# Nanobody design against an Rv2175c wHTH domain protein

The target was the DNA-binding protein Rv2175c wHTH domain-containing protein from Actinomycetes, possibly just one domain of it. All structures and binding outcomes described here were computed, and none was measured.

Target sequence: MSETTGQVRFLRVAAVATRIGASESKVRIMIRKKLIAAERDGERGMYLVPETECDRYLADRRARSAA

Starting nanobody: QVQLQESGGGLVQTGGSLRLSCKASGRTSSILTMAWSRQAPGKQREFVASIDWRSGSTYYSGSVKGRFTVSRDNAKETVYLQMNDLKPEDSAVYYCAAIAQPAGLPSDILDLYWGRGTQVTVSS

This is the structural model for those sequences.
Amino acid sequence: MSETTGQVRFLRVAAVATRIGASESKVRIMIRKKLIAAERDGERGMYLVPETECDRYLADRRARSAA
Amino acid sequence: QVQLQESGGGLVQTGGSLRLSCKASGRTSSILTMAWSRQAPGKQREFVASIDWRSGSTYYSGSVKGRFTVSRDNAKETVYLQMNDLKPEDSAVYYCAAIAQPAGLPSDILDLYWGRGTQVTVSS
């Protein structure tokens, strides 16, 4: 697993906001509260959210509203 | 797509030096940043150094600043990590990574690629 090459797509906060239908400020709050997982790019602190994490969040949100 | 191949790892004594190389191939024109990270057994992967592909600006983690230097050779599409004054705690698998902006997509969408890694072992 750790020896394989790979690729993953990341979204910056602006793209996350568009994808999930929220403001950029709201997205940053959600990341700080651990509602959406994000990586930081080194020590500079730019948030990078995996595309699959946005999909997970939307799926979880849909499941909660159906209940 | 971008493919990355690391080389230059090996066994070295404390205080020694190594130079790692990372050759990029494929759609390299989309690359924004190249980076090095490392992972020792039982530890989380950590950032080591990065270089902005166009500007050449470099960034380093505190643990390697002053000892490691990242550089690039534009003609060879290769990034180097010069590691000096090596310590046993520098022992790890070193990974090369590239951050690329795919053509035809918004600038807020990025692809991260990484290679297989190269082992660096520093003996006391």

Numbering runs sequentially along each chain, without an antibody scheme. The site centred on the target's V8–L11 strand and neighbouring loops. In the starting model, the binder's CDR3 lay alongside this strand, with D108, L110 and L112 making backbone hydrogen bonds to target R12, F10 and V8, respectively. Each step mutated the best design so far, called the parent sequence.

## L to R at position 112

After mutation of L to R at CDR3 position 112, the binder showed a predicted gain in affinity over the parent sequence. Arginine kept the backbone bond to target V8 and the packing against F10, trading side-chain contact with V8 for a salt bridge to E39. Its long stem and charged tip apparently suited an aromatic surface with an acid nearby. R112 was carried forward.

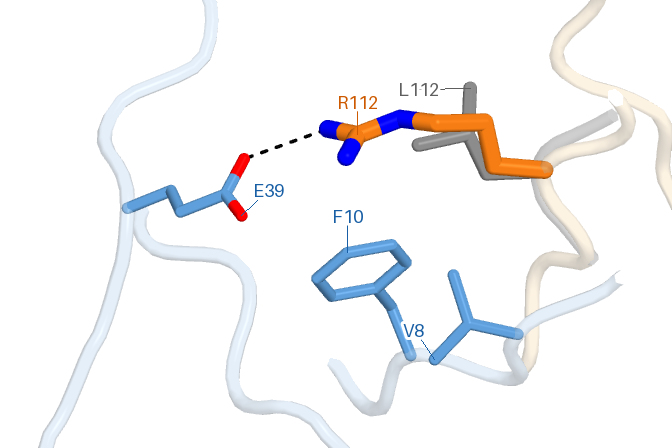
L to R at position 112, with the old side chain in gray, the new one in orange and target V8, F10 and E39 in blue. Here and below, any dashes link polar atoms that lie close in one sampled model; the discussion ignores those that don't recur across predictions.

## R to M at position 112

Changing R to M at position 112 likely made the binder looser than the parent sequence. Methionine preserved the contacts with target V8 and F10 but could not pair with E39, suggesting that the charge mattered. R112 stayed.

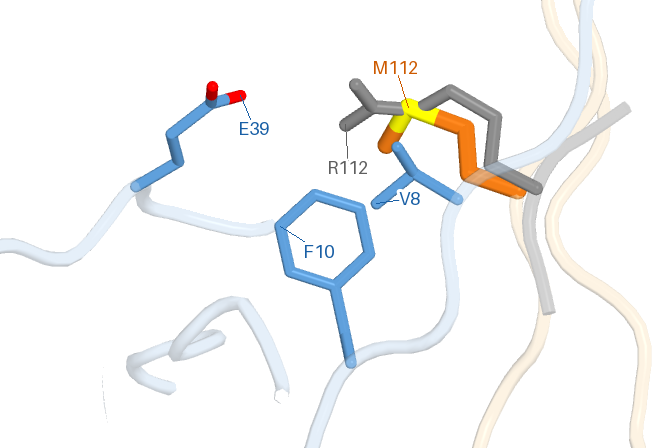
R to M at position 112, beside target V8, F10 and E39.

## L to Y at position 105, D to E at 108 and L to E at 110

Together, L to Y at 105, D to E at 108 and L to E at 110 weakened predicted binding. Within CDR3, position 105 lost its faint contact with target R9, and E108 shifted its packing from target R12 to A14, adding a hydrogen bond there. Both glutamates kept their backbone bonds to the target. No single mutation could be blamed, and all were dropped.

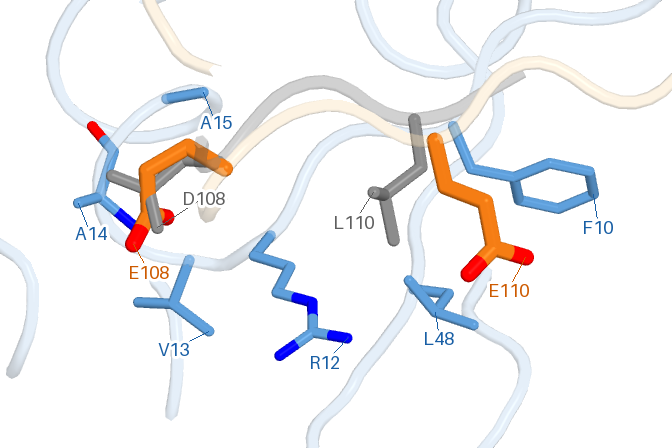
D to E at position 108 and L to E at 110, with target F10, R12, V13, A14, A15 and L48.

## S to H at position 50

With S changed to H at CDR2 position 50, binding was expected to increase. Serine had made no lasting contact, and histidine only grazed target D41. However, binder F47 now packed against target D41 and G42, and binder Y59 hydrogen-bonded to the D41 backbone. The larger side chain may have helped this face settle against the loop. H50 was kept.

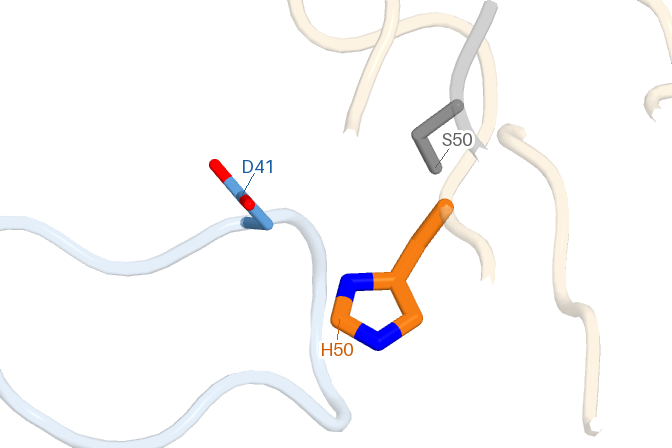
S to H at position 50, near target D41.

## A to R at position 35, Y to L at 59 and I to D at 109

The combination of A to R at 35, Y to L at 59 and I to D at 109 was a large predicted setback. The complex could not be modelled reliably. Previously, A35 in CDR1 had brushed target D41, Y59 in CDR2 had bonded to the backbone of target D41 and G45, and I109 in CDR3 had packed on target R9. Crowding, loss of the tyrosine hydroxyl or lost packing could each have contributed. The parent sequence stood.

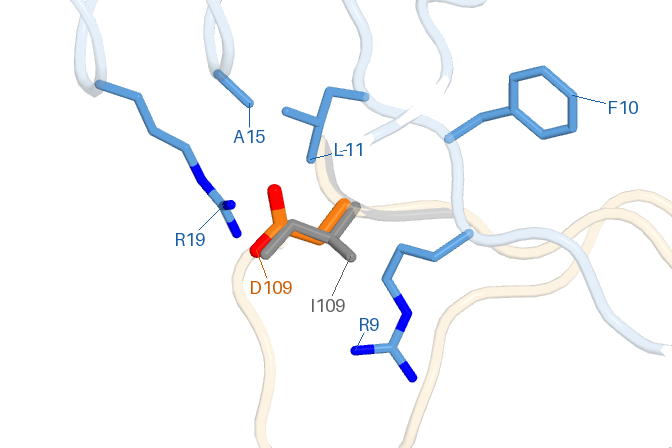
I to D at position 109, with target R9, F10, L11, A15 and R19.

## L to D at position 110

Following mutation of L to D at position 110, the modelled complex showed severely impaired binding. Aspartate kept the backbone bond to target F10 and formed a salt bridge with R12, but lost leucine's packing on R12 and M46. Nonpolar coverage seemed to be worth more here than a charge pair. L110 was retained.

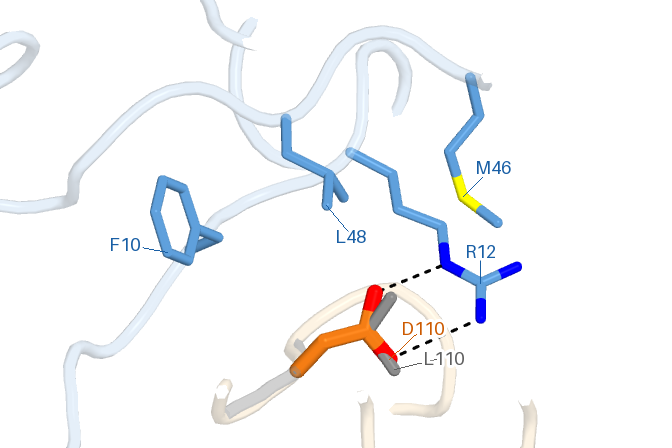
L to D at position 110, among target F10, R12, M46 and L48.

## P to D at position 102

After mutation of P to D at CDR3 position 102, predicted affinity fell. Proline had lightly touched target R9, whereas aspartate found no stable partner despite its complementary charge. So small a contact change explained little, though proline may have helped shape the loop. The mutation was discarded.

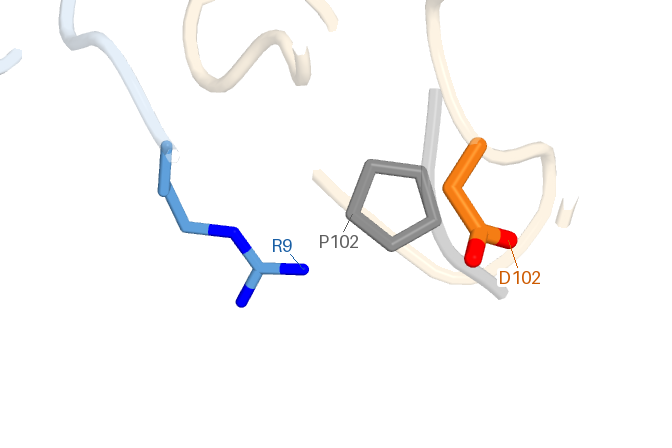
P to D at position 102, near target R9.

## R to A at position 112

Changing R to A at position 112 likely loosened binding. Alanine still contacted target V8 and F10, but the E39 salt bridge disappeared, as with methionine. Binder F47 and Y59 also lost contacts with the target's D41–G45 loop. This again pointed to the value of the charge, and R112 remained.

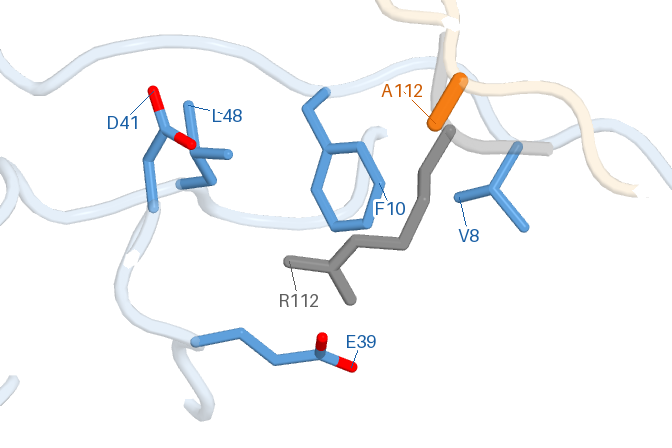
R to A at position 112, with target V8, F10, E39, D41 and L48.

## L to Y at position 32

Mutating L to Y at CDR1 position 32 brought a predicted gain in complex formation. Leucine had not engaged the target, while the longer tyrosine just reached target R12 and M46. Binder T33 and H50 gained hydrogen bonds to target D41, as F47 and Y59 lost contacts with that loop. The benefit may have come partly from this rearrangement. Y32 was carried forward.

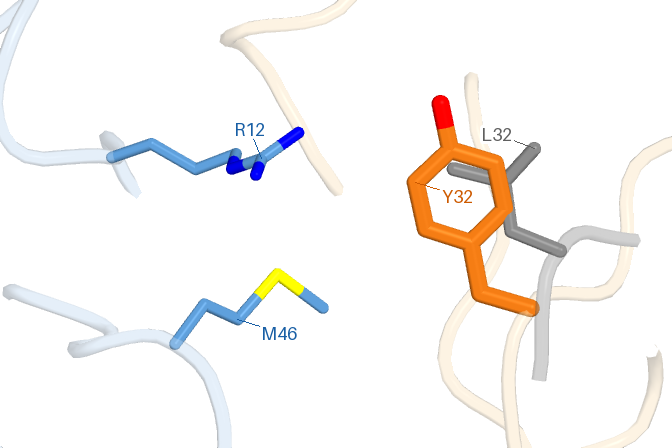
L to Y at position 32, beside target R12 and M46.

## Y to F at position 32, D to N at 111 and R to Q at 112

With Y to F at 32, D to N at 111 and R to Q at 112, binding was expected to decrease sharply. No dependable binding arrangement emerged. The mutations removed a hydroxyl and both charges that had formed salt bridges, binder D111 with target R9 and binder R112 with target E39. Losing both pairs was a plausible but unisolated cause. None was kept.

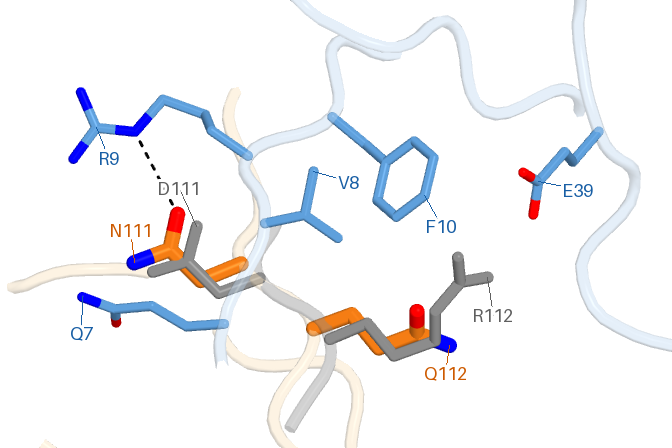
D to N at position 111 and R to Q at 112, with target Q7, V8, R9, F10 and E39.

## L to K at position 110

Mutation of L to K at position 110 was a predicted setback. Lysine kept leucine's contacts and also reached target L48, but placed a positive charge near target R12. Repulsion probably outweighed the extra contact, while the preserved packing may explain why it fared better than aspartate. L110 stayed.

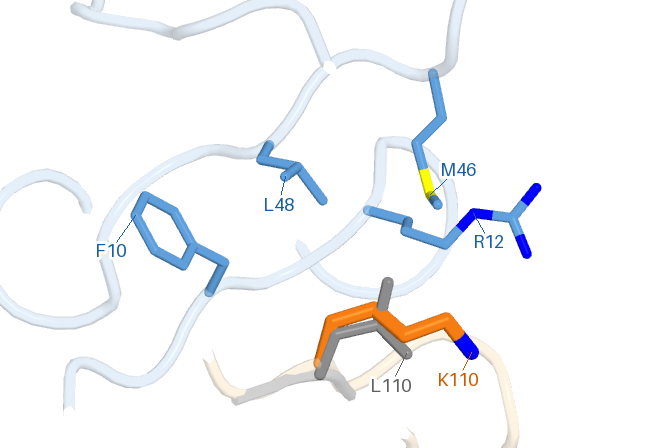
L to K at position 110, among target F10, R12, M46 and L48.

## L to V at position 105

Following mutation of L to V at position 105, predicted binding was essentially unchanged. Both side chains only skimmed target R9, consistent with a peripheral position, although binder D111 stopped packing on target Q7. The parent sequence was retained.

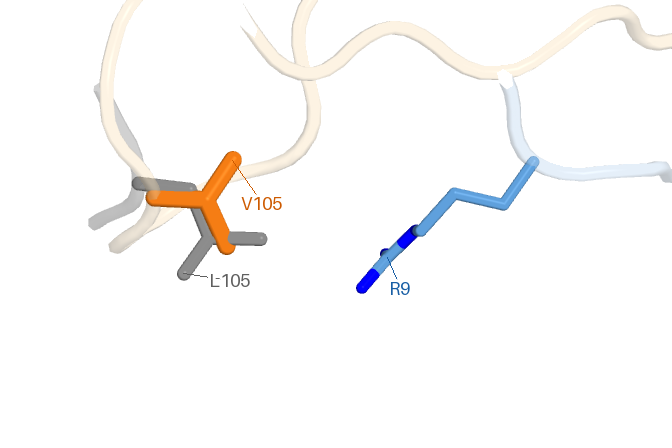
L to V at position 105, near target R9.

## L to P at position 110

After mutation of L to P at position 110, predicted affinity dropped steeply, and the binder could not be placed with confidence. Leucine had packed on target R12 and M46 and paired with the F10 backbone. Proline lacks an amide hydrogen and restricts backbone geometry, so it probably disrupted that pairing. It was rejected.

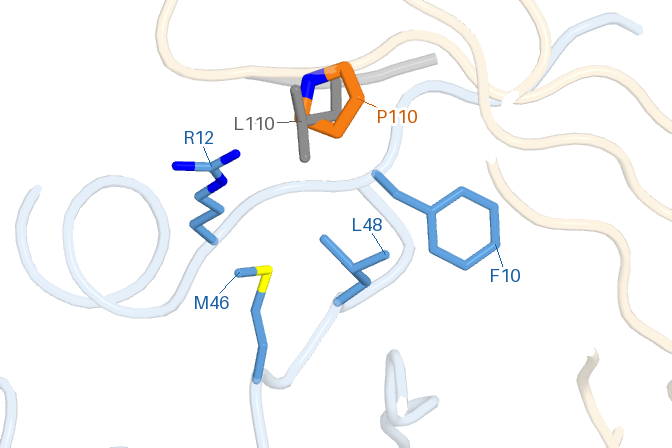
L to P at position 110, with target F10, R12, M46 and L48.

## I to Y at position 99, A to P at 103 and D to G at 108

Changing I to Y at 99, A to P at 103 and D to G at 108, all in CDR3, likely made the binder tighter. Y99 packed on target L48, as isoleucine had, and position 103 remained out of contact. G108 kept the backbone bond to target R12 but gave up packing on R12 and A15. Binder Y32 now hydrogen-bonded to and packed on target R12, while T33 released target D41. This step alone could not apportion credit, and all three were carried forward.

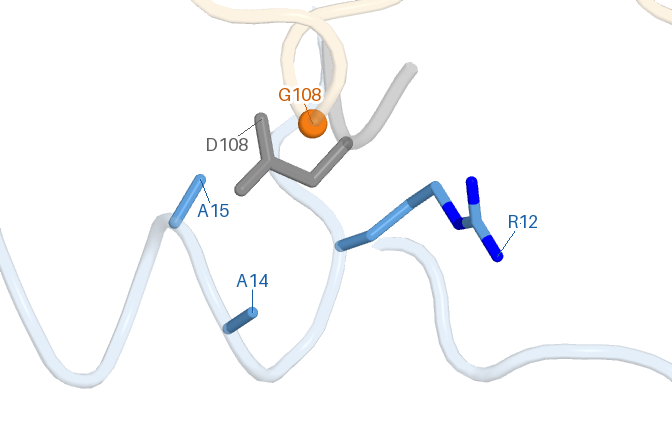
D to G at position 108, with target R12, A14 and A15.

## Y to I at position 99

Mutating Y to I at position 99 gave a large predicted loss in binding. Isoleucine scarcely reached target L48, and binder Y32 and P102 lost their contacts with target R12 and R9, respectively. New hydrogen bonds elsewhere did not compensate. This reversion showed that Y99 mattered alongside P103 and G108, perhaps because its ring both covered target L48 and supported the neighbouring loops. Y99 stayed.

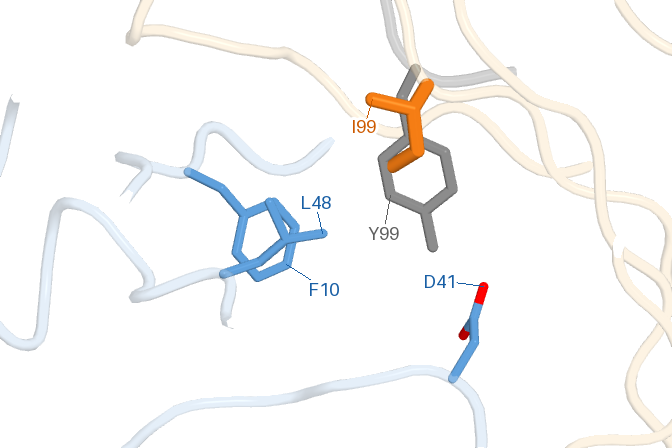
Y to I at position 99, with target F10, D41 and L48.

## D to Y at position 111, R to W at 112 and Y to F at 113

With D to Y at 111, R to W at 112 and Y to F at 113, binding was expected to fall greatly. No credible complex was obtained. Bulky aromatics replaced the partners of target R9 and E39, and position 113, which had packed on target Q7, lost its hydroxyl. Lost charges and crowding were both possible causes. All three were dropped.

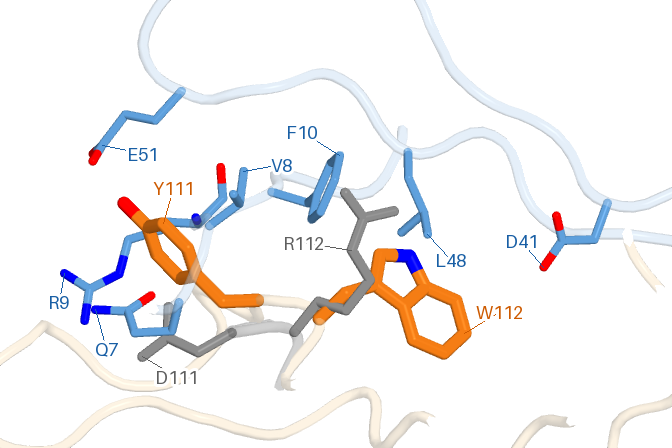
D to Y at position 111 and R to W at 112, laid onto the earlier design's pose with target Q7, V8, R9, F10, D41, L48 and E51.

## The resulting design

The best design carried Y32, H50, Y99, P103, G108 and R112. It was predicted to bind far better than the starting nanobody, with a confidently modelled interface.

Final sequence: QVQLQESGGGLVQTGGSLRLSCKASGRTSSIYTMAWSRQAPGKQREFVAHIDWRSGSTYYSGSVKGRFTVSRDNAKETVYLQMNDLKPEDSAVYYCAAYAQPPGLPSGILDRYWGRGTQVTVSS

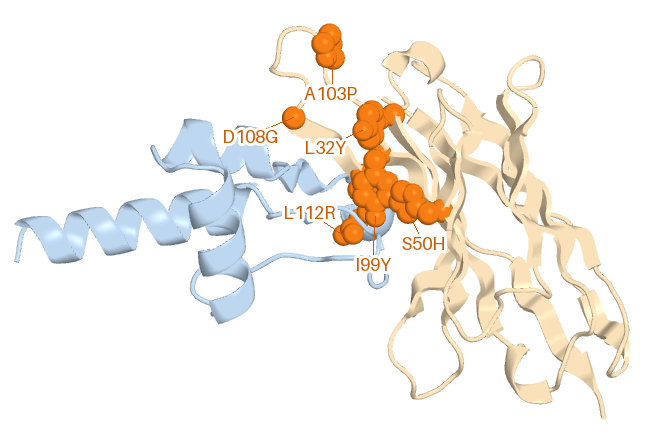
The whole final complex, with the target in pale blue, the binder in pale orange and side chains that differ from the start as orange spheres.

## What the target wants from a binder

The predictions favored a CDR3 whose backbone paired with target R12, F10 and V8 through binder positions 108, 110 and 112. Along it, they favored leucine at 110 to cover target R12 and M46, and arginine at 112 to pack on F10 and reach E39. Binder I109 and D111 met target R9 through packing and a salt bridge, though neither was tested alone.

Around this core, the models preferred tyrosine at 99 against target L48, tyrosine at 32 against target R12 and M46, and proline over aspartate at 102. Histidine at 50 seemed to help indirectly, with binder F47 and Y59 holding the target's D41–G45 loop.

The mutations to avoid, by these predictions, were a charge or proline at 110, an uncharged residue at 112 and a return to isoleucine at 99. Both variants that removed the charges at 111 and 112 together also fared very poorly.